Mutating a minibinder against a DUF1844 domain-containing protein

The target is a DUF1844 domain-containing protein from the Terrabacteria group.

Target sequence: MTMADNEPQEPHEQLADTVELLRWIIGVLGGSAWQNLGLIPNPATKKVARNLDDARLAIDAAASLIEHLKPRVDETERRELDTLLANLRLNFVEQQAKSEQPG

Starting binder sequence: SPLTLLEKYARAAAELIAIAASPIDDVEELKRRMREVVRKYFGELGEELLDSYARPAEGFSPRLFKIQIPGFIYVLSKLV

Backbone model:
Amino acid sequence: MTMADNEPQEPHEQLADTVELLRWIIGVLGGSAWQNLGLIPNPATKKVARNLDDARLAIDAAASLIEHLKPRVDETERRELDTLLANLRLNFVEQQAKSEQPG
Amino acid sequence: SPLTLLEKYARAAAELIAIAASPIDDVEELKRRMREVVRKYFGELGEELLDSYARPAEGFSPRLFKIQIPGFIYVLSKLV
Repeated sequence: MTMADNEPQEPHEQLADTVELLRWIIGVLGGSAWQNLGLIPNPATKKVARNLDDARLAIDAAASLIEHLKPRVDETERRELDTLLANLRLNFVEQQAKSEQPG
Repeated sequence: SPLTLLEKYARAAAELIAIAASPIDDVEELKRRMREVVRKYFGELGEELLDSYARPAEGFSPRLFKIQIPGFIYVLSKLV
């Protein structure tokens, strides 16, 4: 047996930095999505920055990253990630309906 | 001595990153610590922003709430 045949480090430990990075990026995409959904008014101007195309892009990107993260986390975190994504998608549909109301 | 808006943001972001990396395991304590930070640098405007951002996270676990702190840091940058 060569040293190359040694059992590799536990995959969870080797991916810890990347797993944390994915959590960070998912969080940033979530923040972008919430803001682009028009749910976070600028407190100084009281204006919302609704941009549903950008919100959809952020949500879809977060969903992709969540799919990569789910096999590497415990069942509790998987359910929480599903909840986050479901909440983002529900709010997207609600804001889309509001934007399609006749002006 | 007055700080520029960018300097206020940089200091707030550093403190918020430390909160996200902390062992705190309670959402209300996380919110309280974040409120102290944004109040220090942005006053009532920062507190109002935090309240708006935390509303969709109602009921989240501390781990999931910590994941959203980088999102708040991003949202806070829009005040700069």

None of these binders has been made or tested; all structures and binding effects are predictions.

The first variant carries I67M in helix 4, where isoleucine touches target Arg23. It is predicted to outperform the starting binder and becomes the current lead. Methionine keeps Arg23 and adds target Ile26 and Leu81, so its longer, flexible chain may help in this setting.

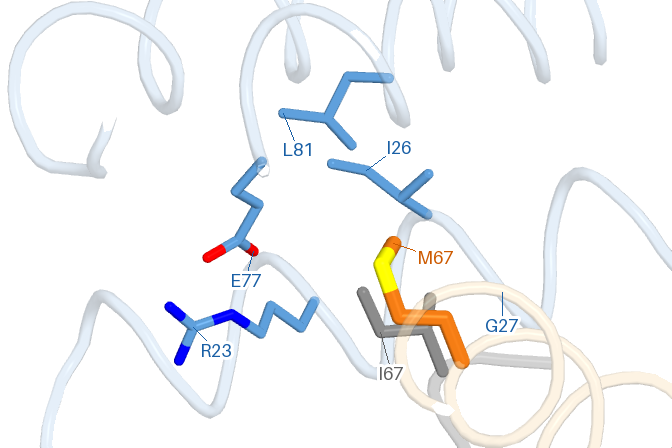
I67M, with the old side chain gray, the new one orange, and target Arg23, Ile26, Gly27, Glu77 and Leu81 blue. Each close-up shows one of several predicted models, with close polar atoms joined by dashes; the text follows the consensus of the predictions, so the two can differ.

P70W replaces a helix 4 proline resting against target Trp24. Predicted binding seems level with the current lead, so proline stays. Tryptophan adds target Gly27, but binder Ile17 loses Trp24, perhaps an even trade.

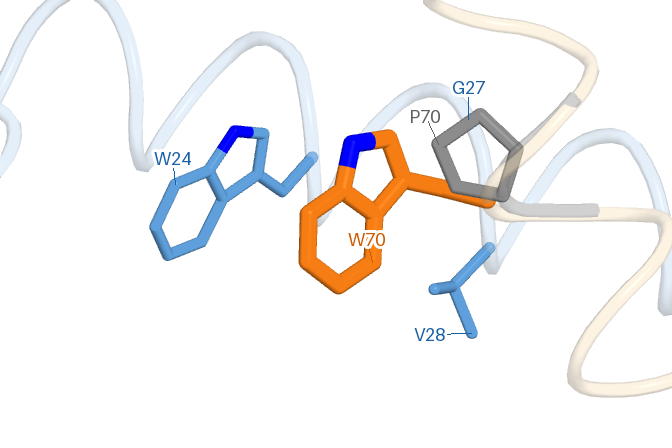
P70W with target Trp24, Gly27 and Val28.

F60H alters a loop residue that contacts target Leu84. The modelled binder holds the target about as firmly, and the mutation is dropped. Histidine exchanges that nonpolar contact for a hydrogen bond to target Asn87, apparently without net benefit.

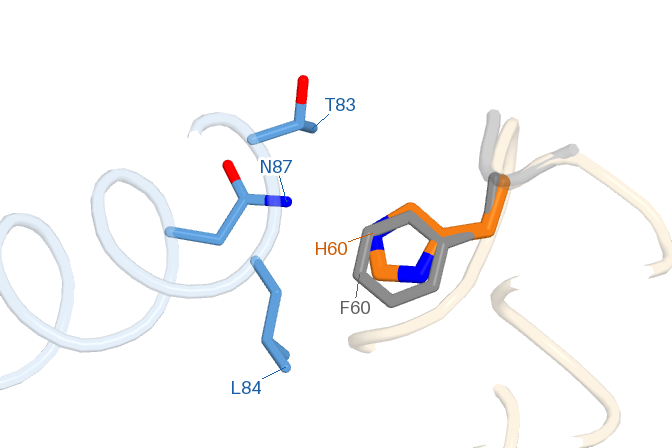
F60H with target Thr83, Leu84 and Asn87.

P56V replaces a helix 3 proline that touches target Trp34 and hydrogen-bonds through its backbone to Asn87. This variant is predicted to far outperform the current lead and takes its place. Valine meets target Trp34, Leu39 and Ile40. It probably fills this hydrophobic patch better, and removing proline may also steady the helix.

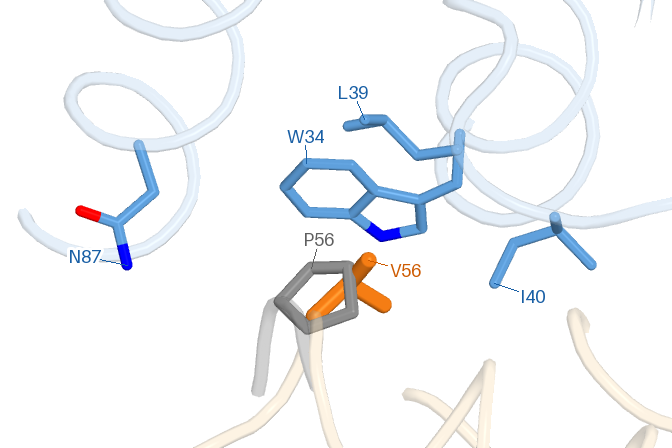
P56V with target Trp34, Leu39, Ile40 and Asn87.

V56I enlarges the valine facing target Trp34, Leu39 and Ile40. Computed binding strength seems unchanged, and valine stays. Isoleucine touches the same residues and recovers the backbone bond to Asn87, suggesting that valine already covers the patch adequately.

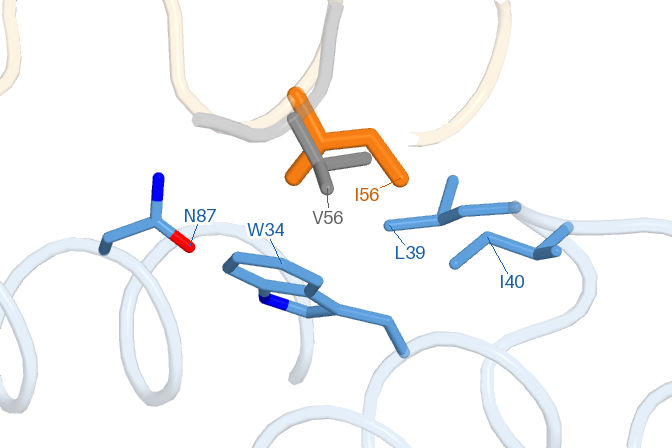
V56I with target Trp34, Leu39, Ile40 and Asn87.

L64V shortens a helix 4 residue lying against target Glu80 and Leu84. The binder is expected to hold on about as firmly, so the current lead stands. Valine reaches both partners, which may explain the tolerance.

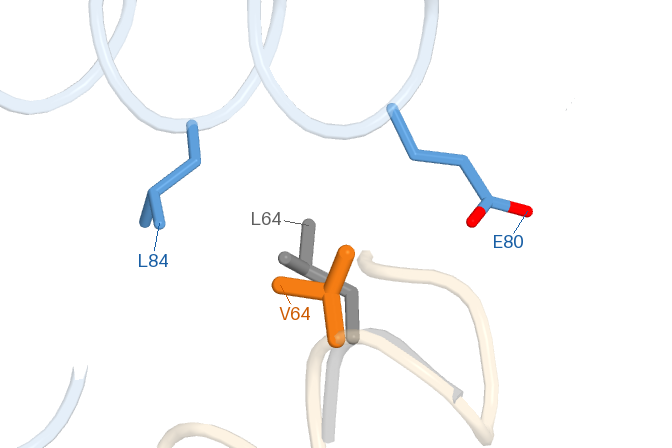
L64V with target Glu80 and Leu84.

Y74V removes a helix 4 ring that contacts target Val28 and Ser32. The variant matches the current lead in predicted binding and is set aside. Valine retains only Val28, so the Ser32 contact appears dispensable.

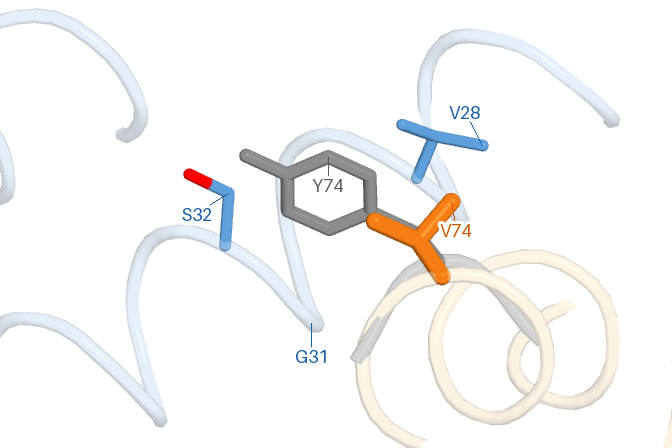
Y74V with target Val28, Gly31 and Ser32.

A13L+S52F changes a helix 1 alanine with no lasting target contact and a helix 3 serine that grazes target Leu39, Ile40 and Pro41. Predicted affinity seems level with the current lead, and neither mutation is kept. Binder Phe52 settles against Pro41, while Leu13 remains unengaged.

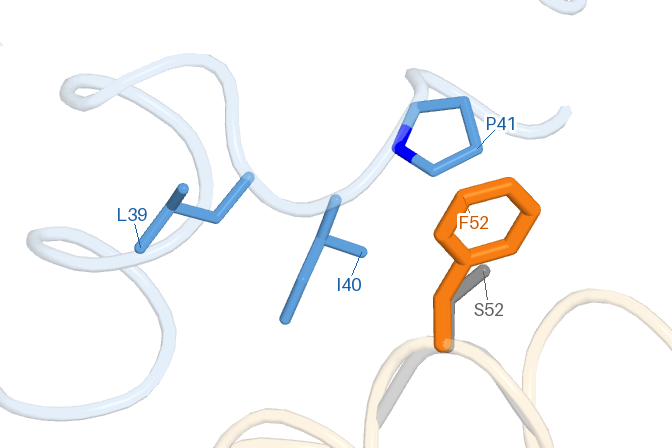
S52F with target Leu39, Ile40 and Pro41.

M67I+K78S alters helix 4, where methionine meets target Arg23, Ile26 and Leu81 and lysine meets Pro43. The modelled grip is about as firm, and the pair is dropped. Isoleucine keeps only Arg23, and serine skims target Gln35 and Asn42. Methionine's earlier advantage may depend on context, or K78S may offset its loss.

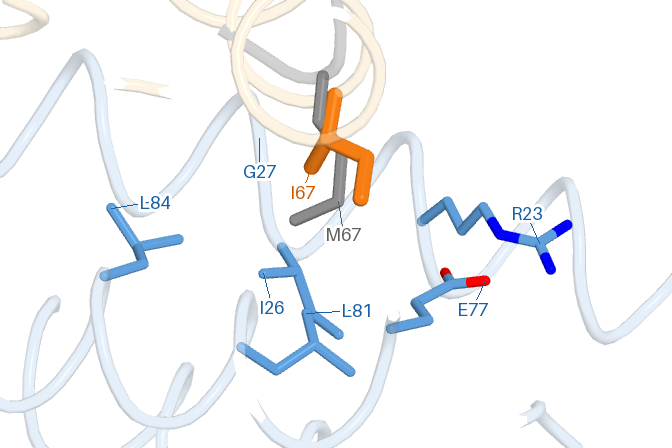
M67I with target Arg23, Ile26, Gly27, Glu77, Leu81 and Leu84.

L49F replaces a helix 3 leucine touching target Pro41 and Pro43. This variant is predicted to match the current lead, so leucine stays. Phenylalanine contacts Ile40 and Pro43, seemingly just trading partners along the same target loop.

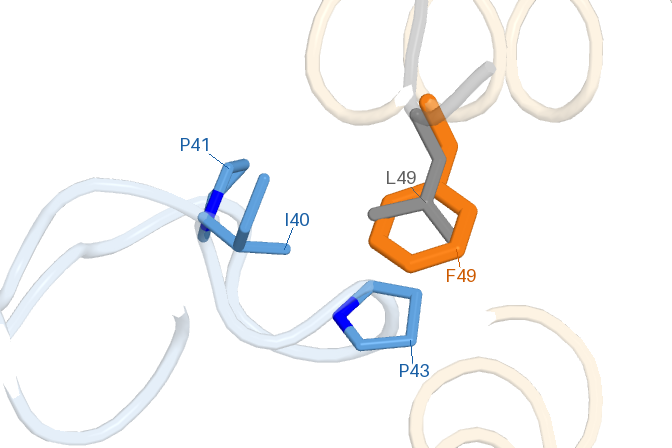
L49F with target Ile40, Pro41 and Pro43.

V56Y puts an aromatic ring where valine meets target Trp34, Leu39 and Ile40. Computed binding seems weaker than for the current lead, and valine is retained. Tyrosine keeps those partners and even hydrogen-bonds to the Leu39 backbone, so its contacts do not explain the loss. Its bulk may shift the binder, as contacts change elsewhere too.

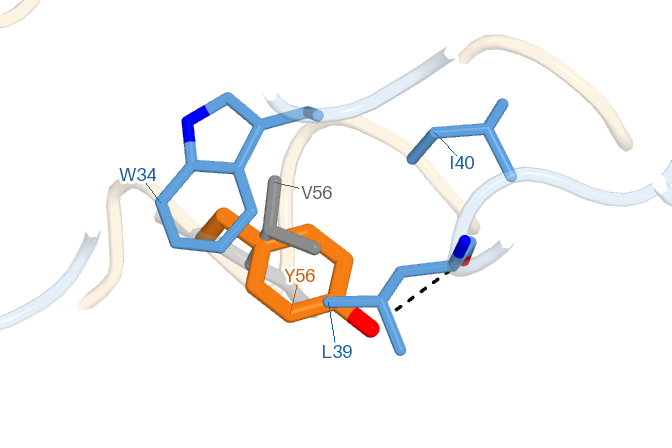
V56Y with target Trp34, Leu39 and Ile40.

G71Q adds a side chain to helix 4 where glycine lightly brushes target Gly27, Val28 and Gly31. The binder is predicted to hold the target far less firmly, and glycine stays. The variant cannot be placed reliably on the target, leaving its contacts unknown. Plausibly, the helices approach too closely here to admit glutamine.

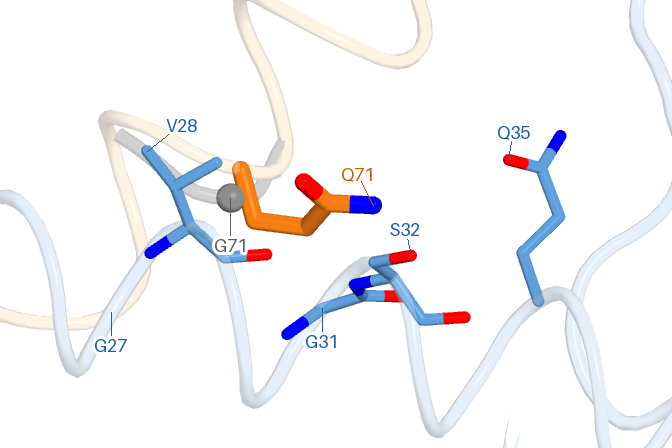
G71Q with target Gly27, Val28, Gly31, Ser32 and Gln35.

Y74N puts a small amide in place of the ring beside target Val28 and Ser32. The variant equals the current lead in modelled binding and is not kept. Like valine, asparagine retains Val28 alone, again suggesting that the ring is optional.

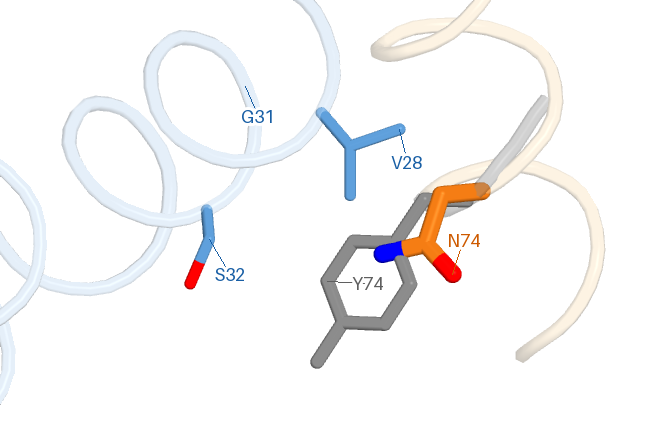
Y74N with target Val28, Gly31 and Ser32.

L45E+K78T changes a helix 3 leucine touching target Lys46 and the helix 4 lysine touching Pro43. Predicted binding strength seems level, so the current lead stands. Glutamate lies against target Pro43 and Ala44, threonine hydrogen-bonds to Gln35, and binder Glu48 forms a salt bridge with Lys46. This region appears to accept several arrangements.

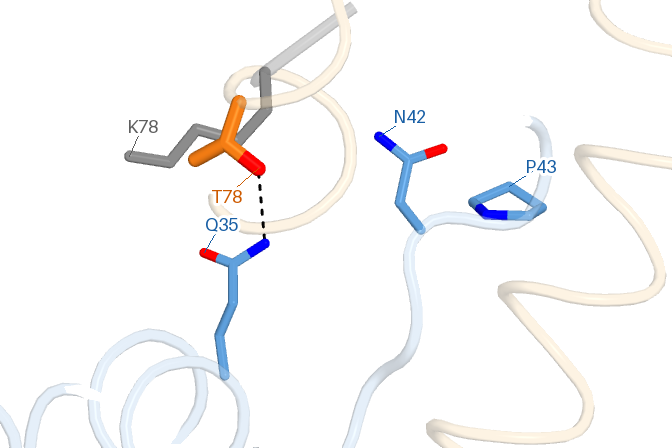
K78T with target Gln35, Asn42 and Pro43.

I17E+V75L changes a helix 1 contact with target Trp24 and a helix 4 contact with Gly31 and Gln35. The computed hold is about as firm, and neither mutation is carried forward. Glutamate largely leaves Trp24 while leucine adds target Ile40, so the effects could cancel or both be small.

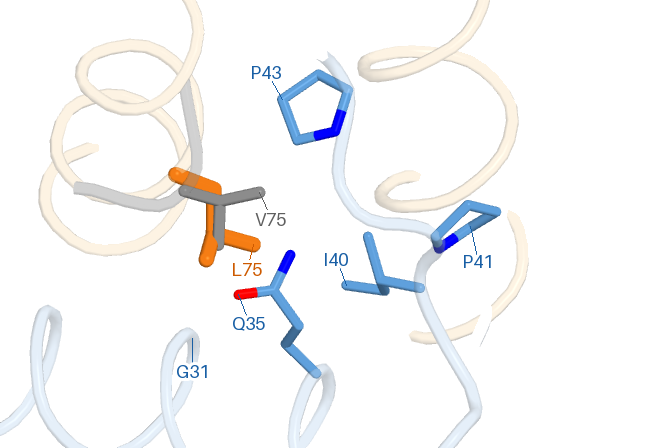
V75L with target Gly31, Gln35, Ile40, Pro41 and Pro43.

S61T adds a methyl group to a loop serine hydrogen-bonded to target Glu80. The variant is expected to bind on a par with the current lead, and serine stays. Threonine preserves the bond, presumably because it offers a similar hydroxyl.

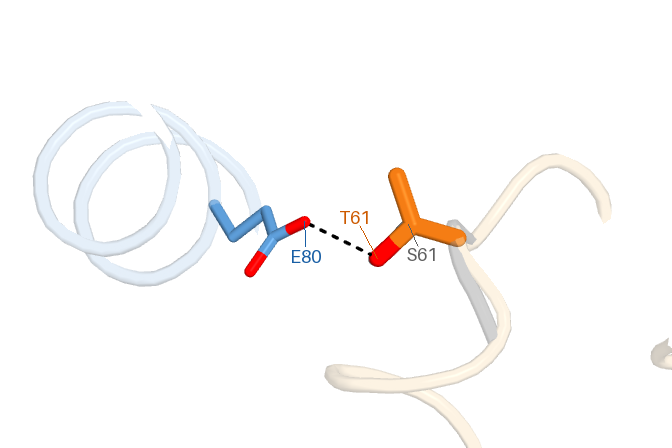
S61T with target Glu80.

A21K+Q68M replaces a helix 1 alanine without a consistent target partner and a helix 4 glutamine that only grazes target Trp34 and Leu84. Predicted binding seems stronger, and this variant becomes the current lead. Methionine nestles against target Gly30, Trp34 and Leu84, while lysine finds no stable partner. A nonpolar chain suits that surface and is the likelier cause, though neither mutation is tried alone.

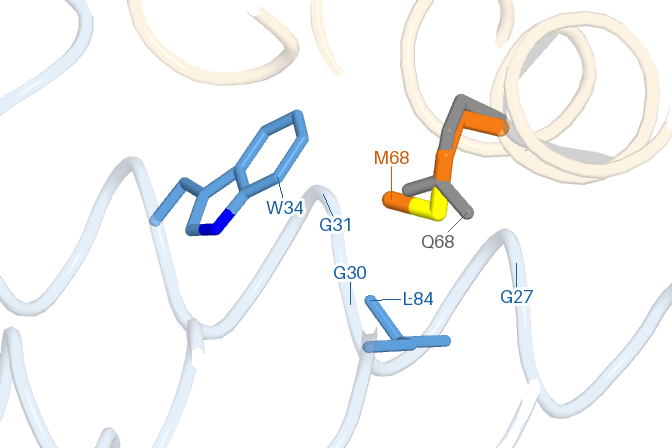
Q68M with target Gly27, Gly30, Gly31, Trp34 and Leu84.

R63V+M68R replaces a helix 4 arginine salt-bridged to target Asp74, Glu77 and Glu80, along with the methionine against Gly30, Trp34 and Leu84. The modelled binder holds the target less firmly, and the pair is dropped. Valine scarcely reaches Glu80, and the new arginine keeps only Trp34. Lost charge pairing, a charge on a hydrophobic patch, or both could be responsible.

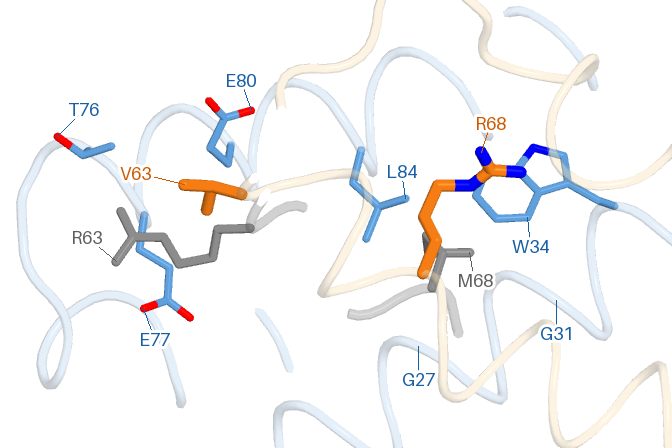
R63V+M68R with target Trp34, Glu77, Glu80, Leu84 and nearby residues.

I73F+V75H alters helix 4, where isoleucine skims target Trp24 and valine touches Gln35. This variant is predicted to underperform the current lead and is set aside. Phenylalanine engages Trp24, while histidine contacts target Gly31, Gln35 and Ile40 and hydrogen-bonds to the Gly31 backbone. However, binder Tyr53 loses Gly31 and binder Lys78 loses its hydrogen bond to Gln35. Crowding is possible, but cannot be assigned to either mutation.

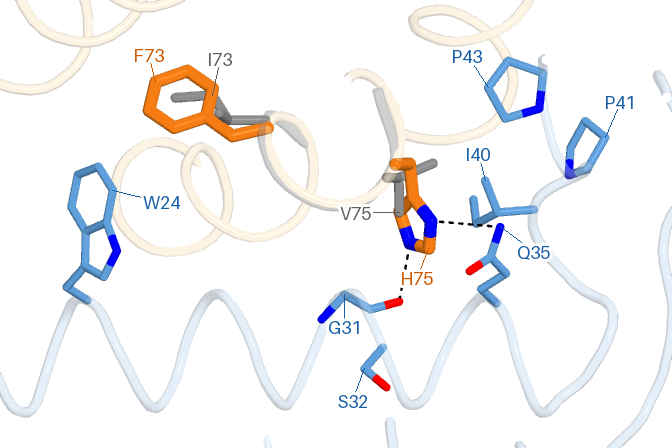
I73F+V75H with target Trp24, Gly31, Gln35, Ile40 and nearby residues.

The best design overall carries A21K+P56V+I67M+Q68M. It is predicted to bind far better than the starting binder, with a confidently modelled interface.

Final binder sequence: SPLTLLEKYARAAAELIAIAKSPIDDVEELKRRMREVVRKYFGELGEELLDSYARVAEGFSPRLFKMMIPGFIYVLSKLV

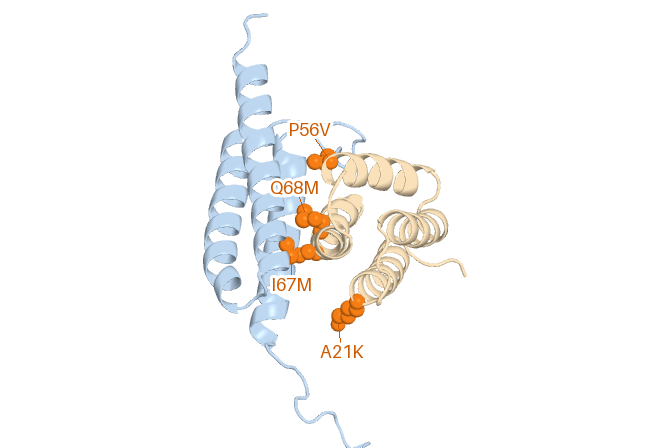
The final complex, with the target pale blue, the binder pale orange and the side chains that differ from the start as orange spheres.

The predictions favor medium-sized hydrophobic side chains around target Trp34. Binder position 56 gives the clearest evidence: valine or isoleucine suits the Trp34 and Leu39 patch better than proline or tyrosine. Methionine at 68, spanning target Trp34 and Leu84, is favored in combination with binder Lys21. Methionine at 67 reaches target Leu81, though its advantage may depend on context.

On the polar side, the favored design keeps binder Arg63 against target Asp74, Glu77 and Glu80, and a hydroxyl at binder position 61 for Glu80. Binder positions 49, 60, 64, 70 and 74 contact the target but tolerate the substitutions tried without predicted gain.

The predictions also favor keeping binder Gly71 opposite target Gly27 and Gly31, where glutamine is very costly, and avoiding tyrosine at 56 and the pairs R63V+M68R and I73F+V75H. Against this target, a side chain that fits the available space appears to matter more than an extra contact or hydrogen bond.